Interviewer: The target is a toxin from candidate bacterial phyla, with this sequence: MGYSINFNVEKNQLLKESRGICFDDVINALERHMLVGNVGHPKQSKYPNQALFLIEIEAYIYVVPYVINKEKKEIYLKTVFPSRKYTKLYRRKE

The starting binder is a nanobody: ELQLVESGGGLVQAGGSLTVSCAASGRTISRFALGWSRQAPGKERELVAGIDTGGSAYYADSVKGRFTISRDNAKNTLYLQMNSLKPEDTAMYYCAALPGSGFPELMLSLKSYWGQGTQVTVSG

Computed backbone of the complex, before any changes:
């Protein structure tokens, strides 16, 4: 019994139109071993069920904030954006 | 690509001890949360122990106090020390890796790296 991955459909469309990268791309990357980091939220006391996926898409690292709901077994994706900082730290050379 | 190979399984009498190891290759494990799961015949795979990138460990209630997980990033290896073994511990033991140190329960839900397993059989 695994966790489901959900997101706001309207946000997904907006991301696709405005950034060219959307939650469908995130899900595809997760299925293809493109996850390179899974880090807790810096303010854990304030956001205890939140974390960041770091995923590699086309040699760039994208940050995907998410919320976990353990009762529903749900991962809810909040947004996705590219990060120069994490690209510098995590990008695979090969 | 990260590859994981378990070793050290075998037959042991109830009350005995055994250490299983997981050797990683292809990538370093320093940025991976690591874990051990087990699967007995006819049962679902369960996560029995995990260890994050910083060395914090978690254990399932069924093994707490008897099993110890550890990692050696320099040797690219994960260990599970199993003490006070019971027949109920009989299972195929798999090591797993997932990047980061977020929520360890996601190791069974996300696309983790897995080894092929090592059999532990506890008799008596």
């Amino acid at each position: 019994m695994g966790y489901s991955i959900n997101f706001n459909v309207e946000k997904n469309q907006l991301l696709k139109e405005s950034r060219g990268i959307c939650f469908d791309d995130v899900i595809n990357a997760l299925e293809r071993h493109m996850l390179v980091g899974n880090v807790g939220h810096p303010k854990q006391s304030k956001y205890p069920n939140q974390a960041l996926f770091l995923i590699e898409i086309e040699a760039y690292i994208y940050v995907v904030p998410y919320v976990i709901n353990k009762e529903k077994k749900e991962i809810y994706l909040k947004t996705v954006f590219p990060s120069r900082k994490y690209t510098k730290l995590y990008r695979r050379k090969e | 690509e990260l590859q994981l190979v378990e070793s050290g399984g075998g037959l042991v009498q109830a009350g005995g001890s055994l250490t299983v190891s997981c050797a990683a290759s292809g990538r370093t494990i320093s940025r991976f949360a690591l874990g051990w799961s087990r699967q007995a015949p006819g049962k679902e795979r369960e996560l029995v122990a995990g260890i994050d990138t910083g060395g914090s460990a978690y254990y399932a209630d069924s093994v707490k106090g008897r099993f110890t997980i550890s990692r050696d990033n320099a040797k690219n290896t994960l260990y599970l020390q199993m003490n006070s073994l019971k027949p109920e511990d009989t299972a195929m033991y798999y090591c797993a890796a997932l990047p980061g140190s977020g929520f360890p329960e996601l190791m069974l839900s996300l696309k983790s790296y897995w080894g092929q397993g090592t059999q532990v059989t506890v008799s008596g």

Where do they meet?

Designer: Mostly along the binder's CDR3 loop, which covers target residues H33, L35, V36 and N38 and a hydrophobic patch including Y3, F53, Y66, I68 and I75. CDR1 reaches the target's C-terminal end. Numbering is sequential along each chain, with no antibody scheme. All structures and outcomes come from comparing computed models, not from measurement.

Interviewer: The first trial is S109M, in the binder's CDR3. What happens?

Designer: It ranks worse. Serine lies against target G2 and Y3 and hydrogen-bonds to the Y3 backbone. Methionine touches target M1 and Y3 but has no hydroxyl to make that bond, which may explain the loss.

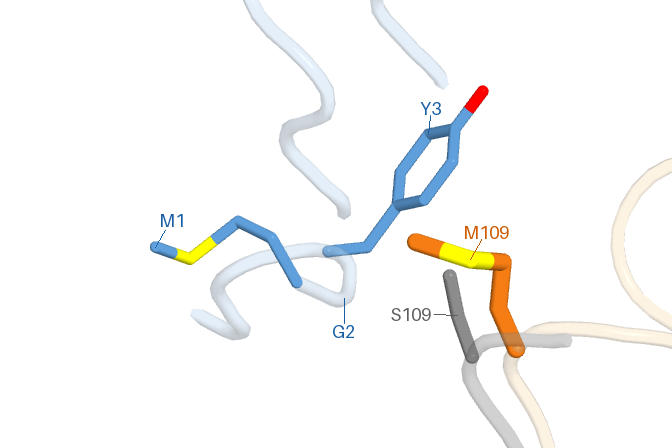
S109M near target M1, G2 and Y3, with the old side chain gray, the new one orange and target residues blue. Here and below, any dashes link polar atoms that lie close in one sampled model; the text follows the consensus of the predictions, so the two can differ.

Interviewer: What about L98H, earlier in that loop?

Designer: Predicted binding is reduced. Both side chains touch target L35, but a polar ring is probably a poorer partner for it than another leucine. Binder R31 and K111 also lose hydrogen bonds to the target.

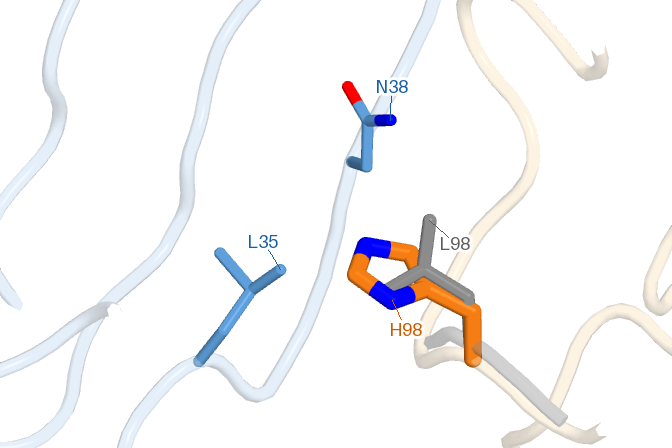
L98H with target L35 and N38.

Interviewer: And R31Y, in CDR1?

Designer: That swap is computed to be unfavorable. Arginine bonds to the backbone of target L89 and rests against Y90. Tyrosine trades both for contact with target K93, apparently a poor exchange.

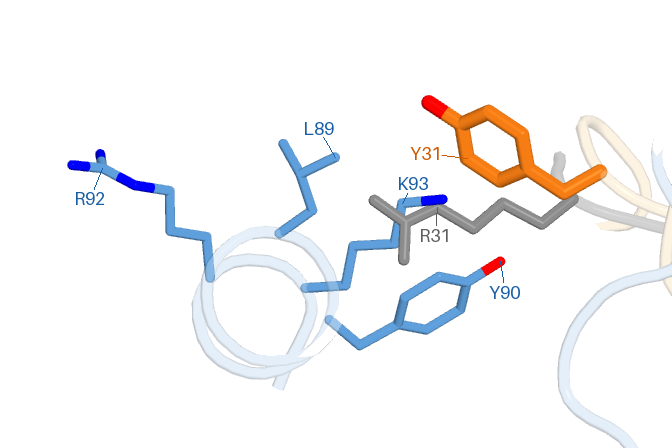
R31Y with target L89, Y90, R92 and K93.

Interviewer: Back in CDR3, how does S101Q fare?

Designer: It comes out behind in the prediction. Glutamine keeps serine's backbone-to-backbone hydrogen bond with target N38, but neighboring binder G102 loses its own. The longer side chain adds no contact to compensate.

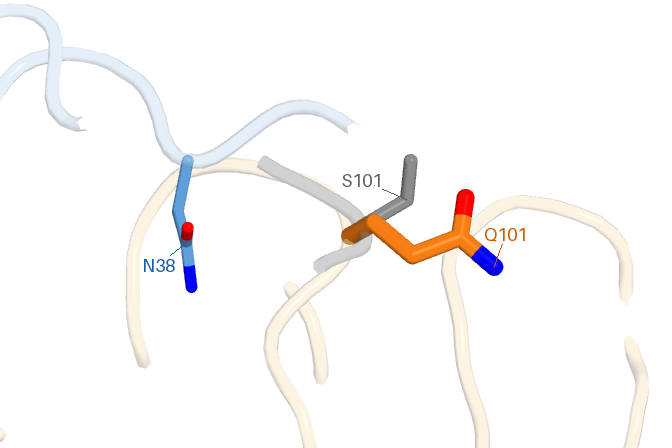
S101Q beside target N38.

Interviewer: What does P99G do?

Designer: It ranks far worse. Proline sits against target L35 and V36, whereas with glycine the binder cannot be placed reliably at all. The ring likely supplies both a nonpolar surface and a restraint on the shape of CDR3, and flexible glycine offers neither.

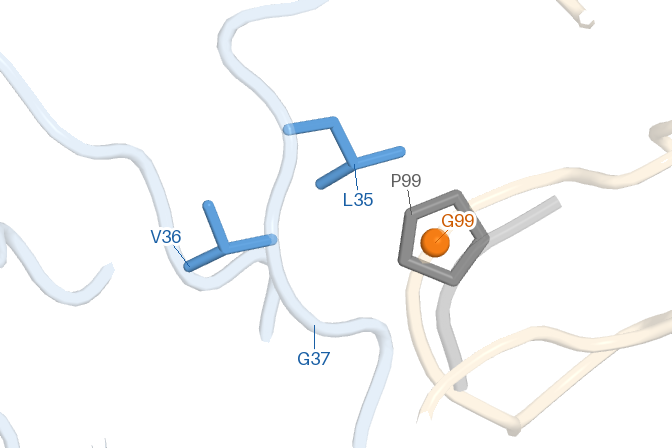
P99G with target L35, V36 and G37.

Interviewer: How about S101D?

Designer: Predicted binding is improved, and this becomes the baseline. Aspartate keeps the backbone bond with target N38. Binder F103 gains contact with target P48, while binder R31 and G102 lose hydrogen bonds. Those changes do not clearly explain the gain. The negative charge may help, though no salt bridge to it appears.

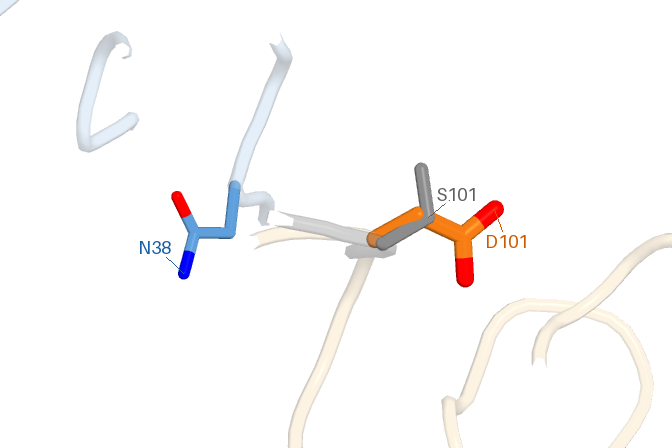
S101D beside target N38.

Interviewer: With D101 in place, what comes of G102I?

Designer: It is expected to be a stronger binder, so the baseline is now S101D/G102I. Glycine only grazes target N38 and Y66. Isoleucine settles against N38 and hydrogen-bonds to it through its own backbone, plausibly filling space that glycine leaves empty. Binder F103 meanwhile exchanges target P48, N49 and Q50 for K70.

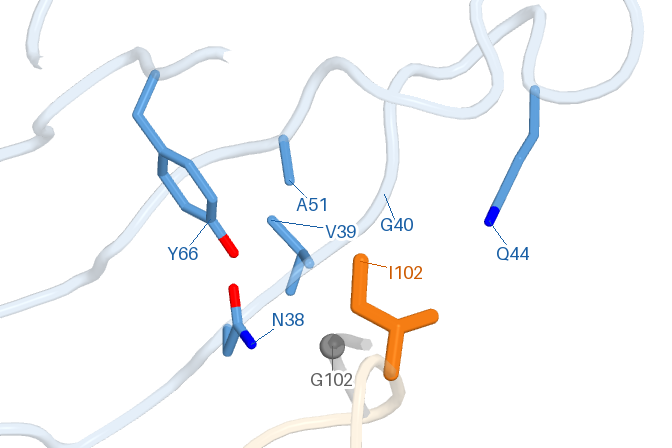
G102I with target N38, V39, G40 and Y66.

Interviewer: And I102L, at the same position?

Designer: Leucine ranks worse. It retains both interactions with target N38 and even reaches V39, so the contacts leave the result unexplained. Isoleucine branches closer to the backbone, which might suit the loop's shape better.

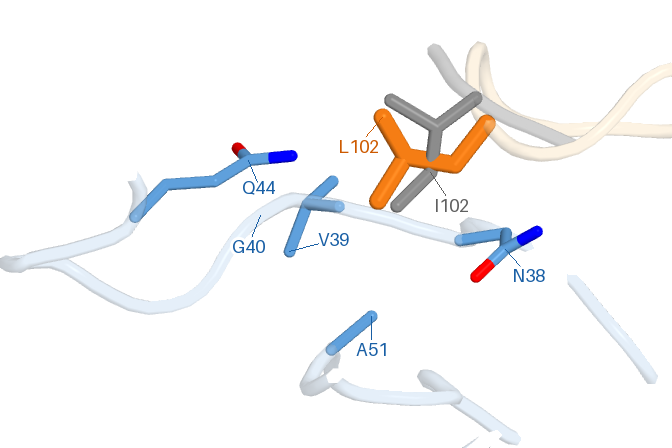
I102L with target N38, V39 and G40.

Interviewer: Next door, what is the effect of F103S?

Designer: Predicted binding is sharply reduced. The phenyl ring lies across target Y66, I68 and K70, while serine only brushes I68. Binder L98 also loses target L35, and binder I102 loses its bond to target N38. A small polar group seems unable to cover this largely nonpolar surface.

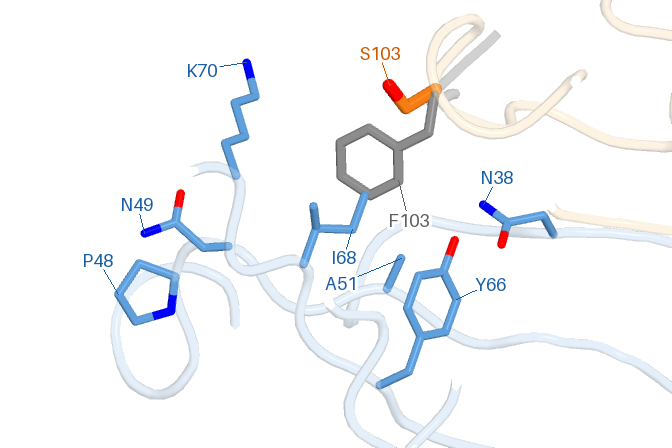
F103S with target Y66, I68, K70 and their neighbors.

Interviewer: What if D101S restores the original serine, with I102 retained?

Designer: That is computed to be unfavorable. The backbone bond with target N38 persists, binder I102 gains a backbone-to-backbone bond there, and binder R31 recovers target L89 and Y90. Aspartate is thus preferred to serine with either glycine or isoleucine beside it, even though serine allows extra contacts.

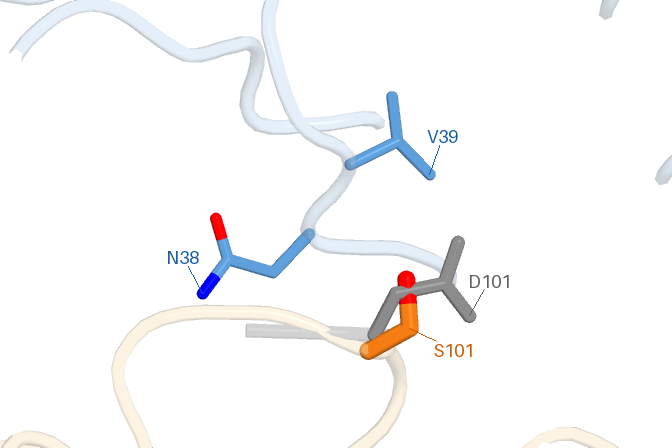
D101S with target N38 and V39.

Interviewer: Further along CDR3, how does M107F do?

Designer: It comes out behind in the prediction. Neither residue holds a consistent contact with the target, and contacts gained by binder R31, F103 and K111 do not account for a decline. Perhaps the rigid ring fits less well within the binder.

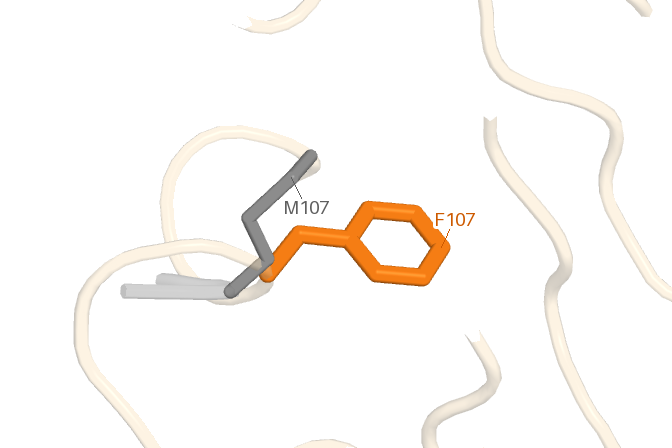
M107F, with no target residue near enough to draw.

Interviewer: What about I102T?

Designer: Threonine is expected to give a weaker binder. It keeps the interactions with target N38, adds a backbone-to-backbone bond there, and reaches V39 and G40, so lost contact is not the explanation. It branches like isoleucine but is smaller and polar. Taken with leucine, this suggests that shape and hydrophobicity both matter here.

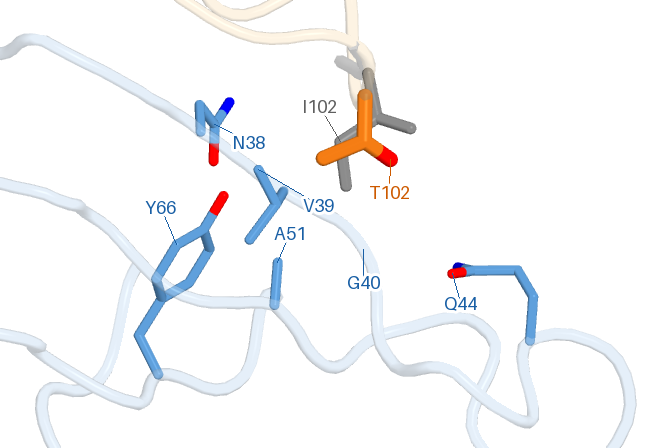
I102T with target N38, V39 and G40.

Interviewer: And L106I?

Designer: It ranks far worse. Leucine nestles among target Y3, I68 and I75. Isoleucine keeps Y3 and I75 but exchanges I68 for F53, and binder P99 and I102 form new contacts along the target's N38 strand. I infer that moving the branch point spoils a close fit and shifts the loop.

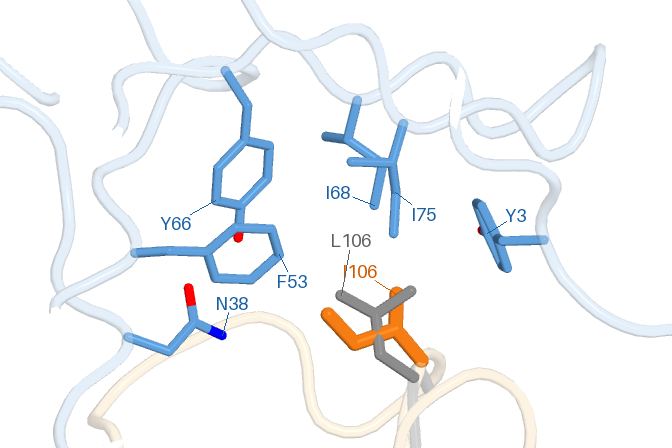
L106I with target Y3, F53, I68 and I75.

Interviewer: How does D101N compare with the baseline?

Designer: Predicted binding is reduced. Asparagine bonds to target N38 through its side chain, the backbone pairing passes to binder G100, and binder I102 loses its hydrogen bond. Since asparagine is close to aspartate in size but neutral, this supports a role for charge, although the altered pose could also contribute.

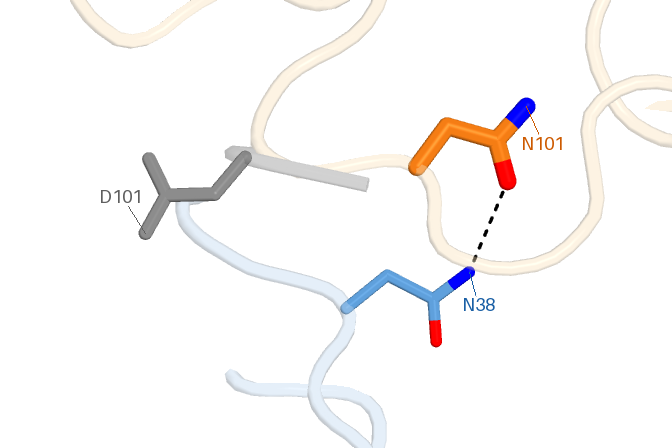
D101N beside target N38, with the old binder laid onto the new pose.

Interviewer: At the end of CDR3, what does Y113H do?

Designer: The swap is computed to be unfavorable. Tyrosine leans on target H33, while histidine makes no lasting target contact. The larger ring is probably better able to reach across.

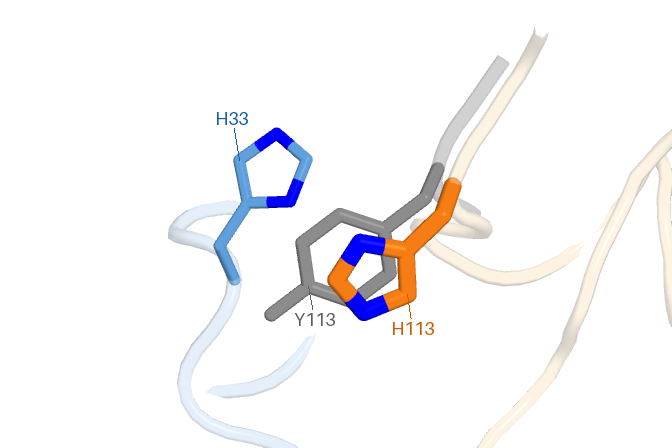
Y113H beside target H33.

Interviewer: And A33V, in the binder's CDR1?

Designer: It comes out ahead in the prediction and joins the baseline. Neither alanine nor valine touches the target consistently, so the contacts offer no reason. The added bulk may support the binding loops from within the nanobody.

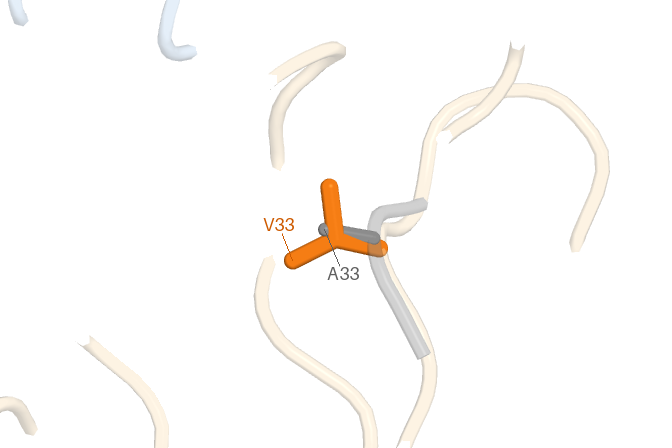
A33V, with no target residue near enough to draw.

Interviewer: Which design is best overall?

Designer: A33V/S101D/G102I, which ranks far better than the start and has a confidently predicted interface. Its sequence is: ELQLVESGGGLVQAGGSLTVSCAASGRTISRFVLGWSRQAPGKERELVAGIDTGGSAYYADSVKGRFTISRDNAKNTLYLQMNSLKPEDTAMYYCAALPGDIFPELMLSLKSYWGQGTQVTVSG

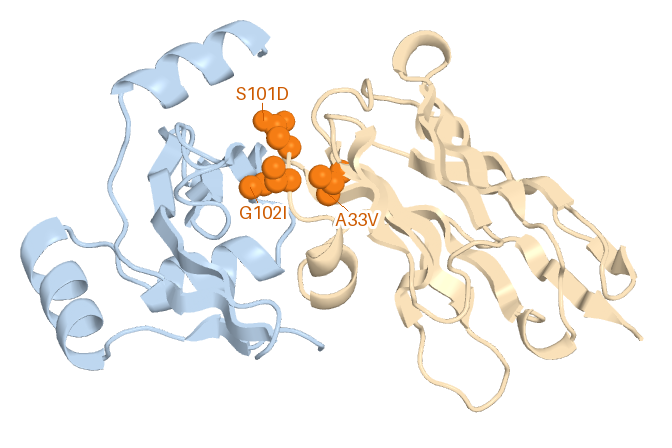
The final complex, with the target pale blue, the binder pale orange and the A33V/S101D/G102I side chains as orange spheres.

Interviewer: So what does this target want from a binder?

Designer: The predictions favor a closely fitted, largely hydrophobic CDR3. The largest losses point to proline at 99 against target L35 and V36, an aromatic ring at 103 across target Y66, I68 and K70, and leucine at 106 among target Y3, I68 and I75. Beside target N38, they favor aspartate at 101 and isoleucine at 102, both bonding through their backbones.

Around that core, they prefer binder L98 against target L35, a small hydroxyl at 109 for the target Y3 backbone, and tyrosine at 113 against target H33. Away from direct contact, valine is preferred at binder position 33 and methionine at 107. The salt bridge from binder E105 to target K70 and the contact of binder L110 with target F53 persist, but no trial tests them.

The predictions argue against stripping the rings from 99 or 103, putting polar groups at 98 or 102, neutralizing 101, or placing tyrosine at 31. They also caution against treating leucine and isoleucine as interchangeable, or assuming that more contacts make a better design.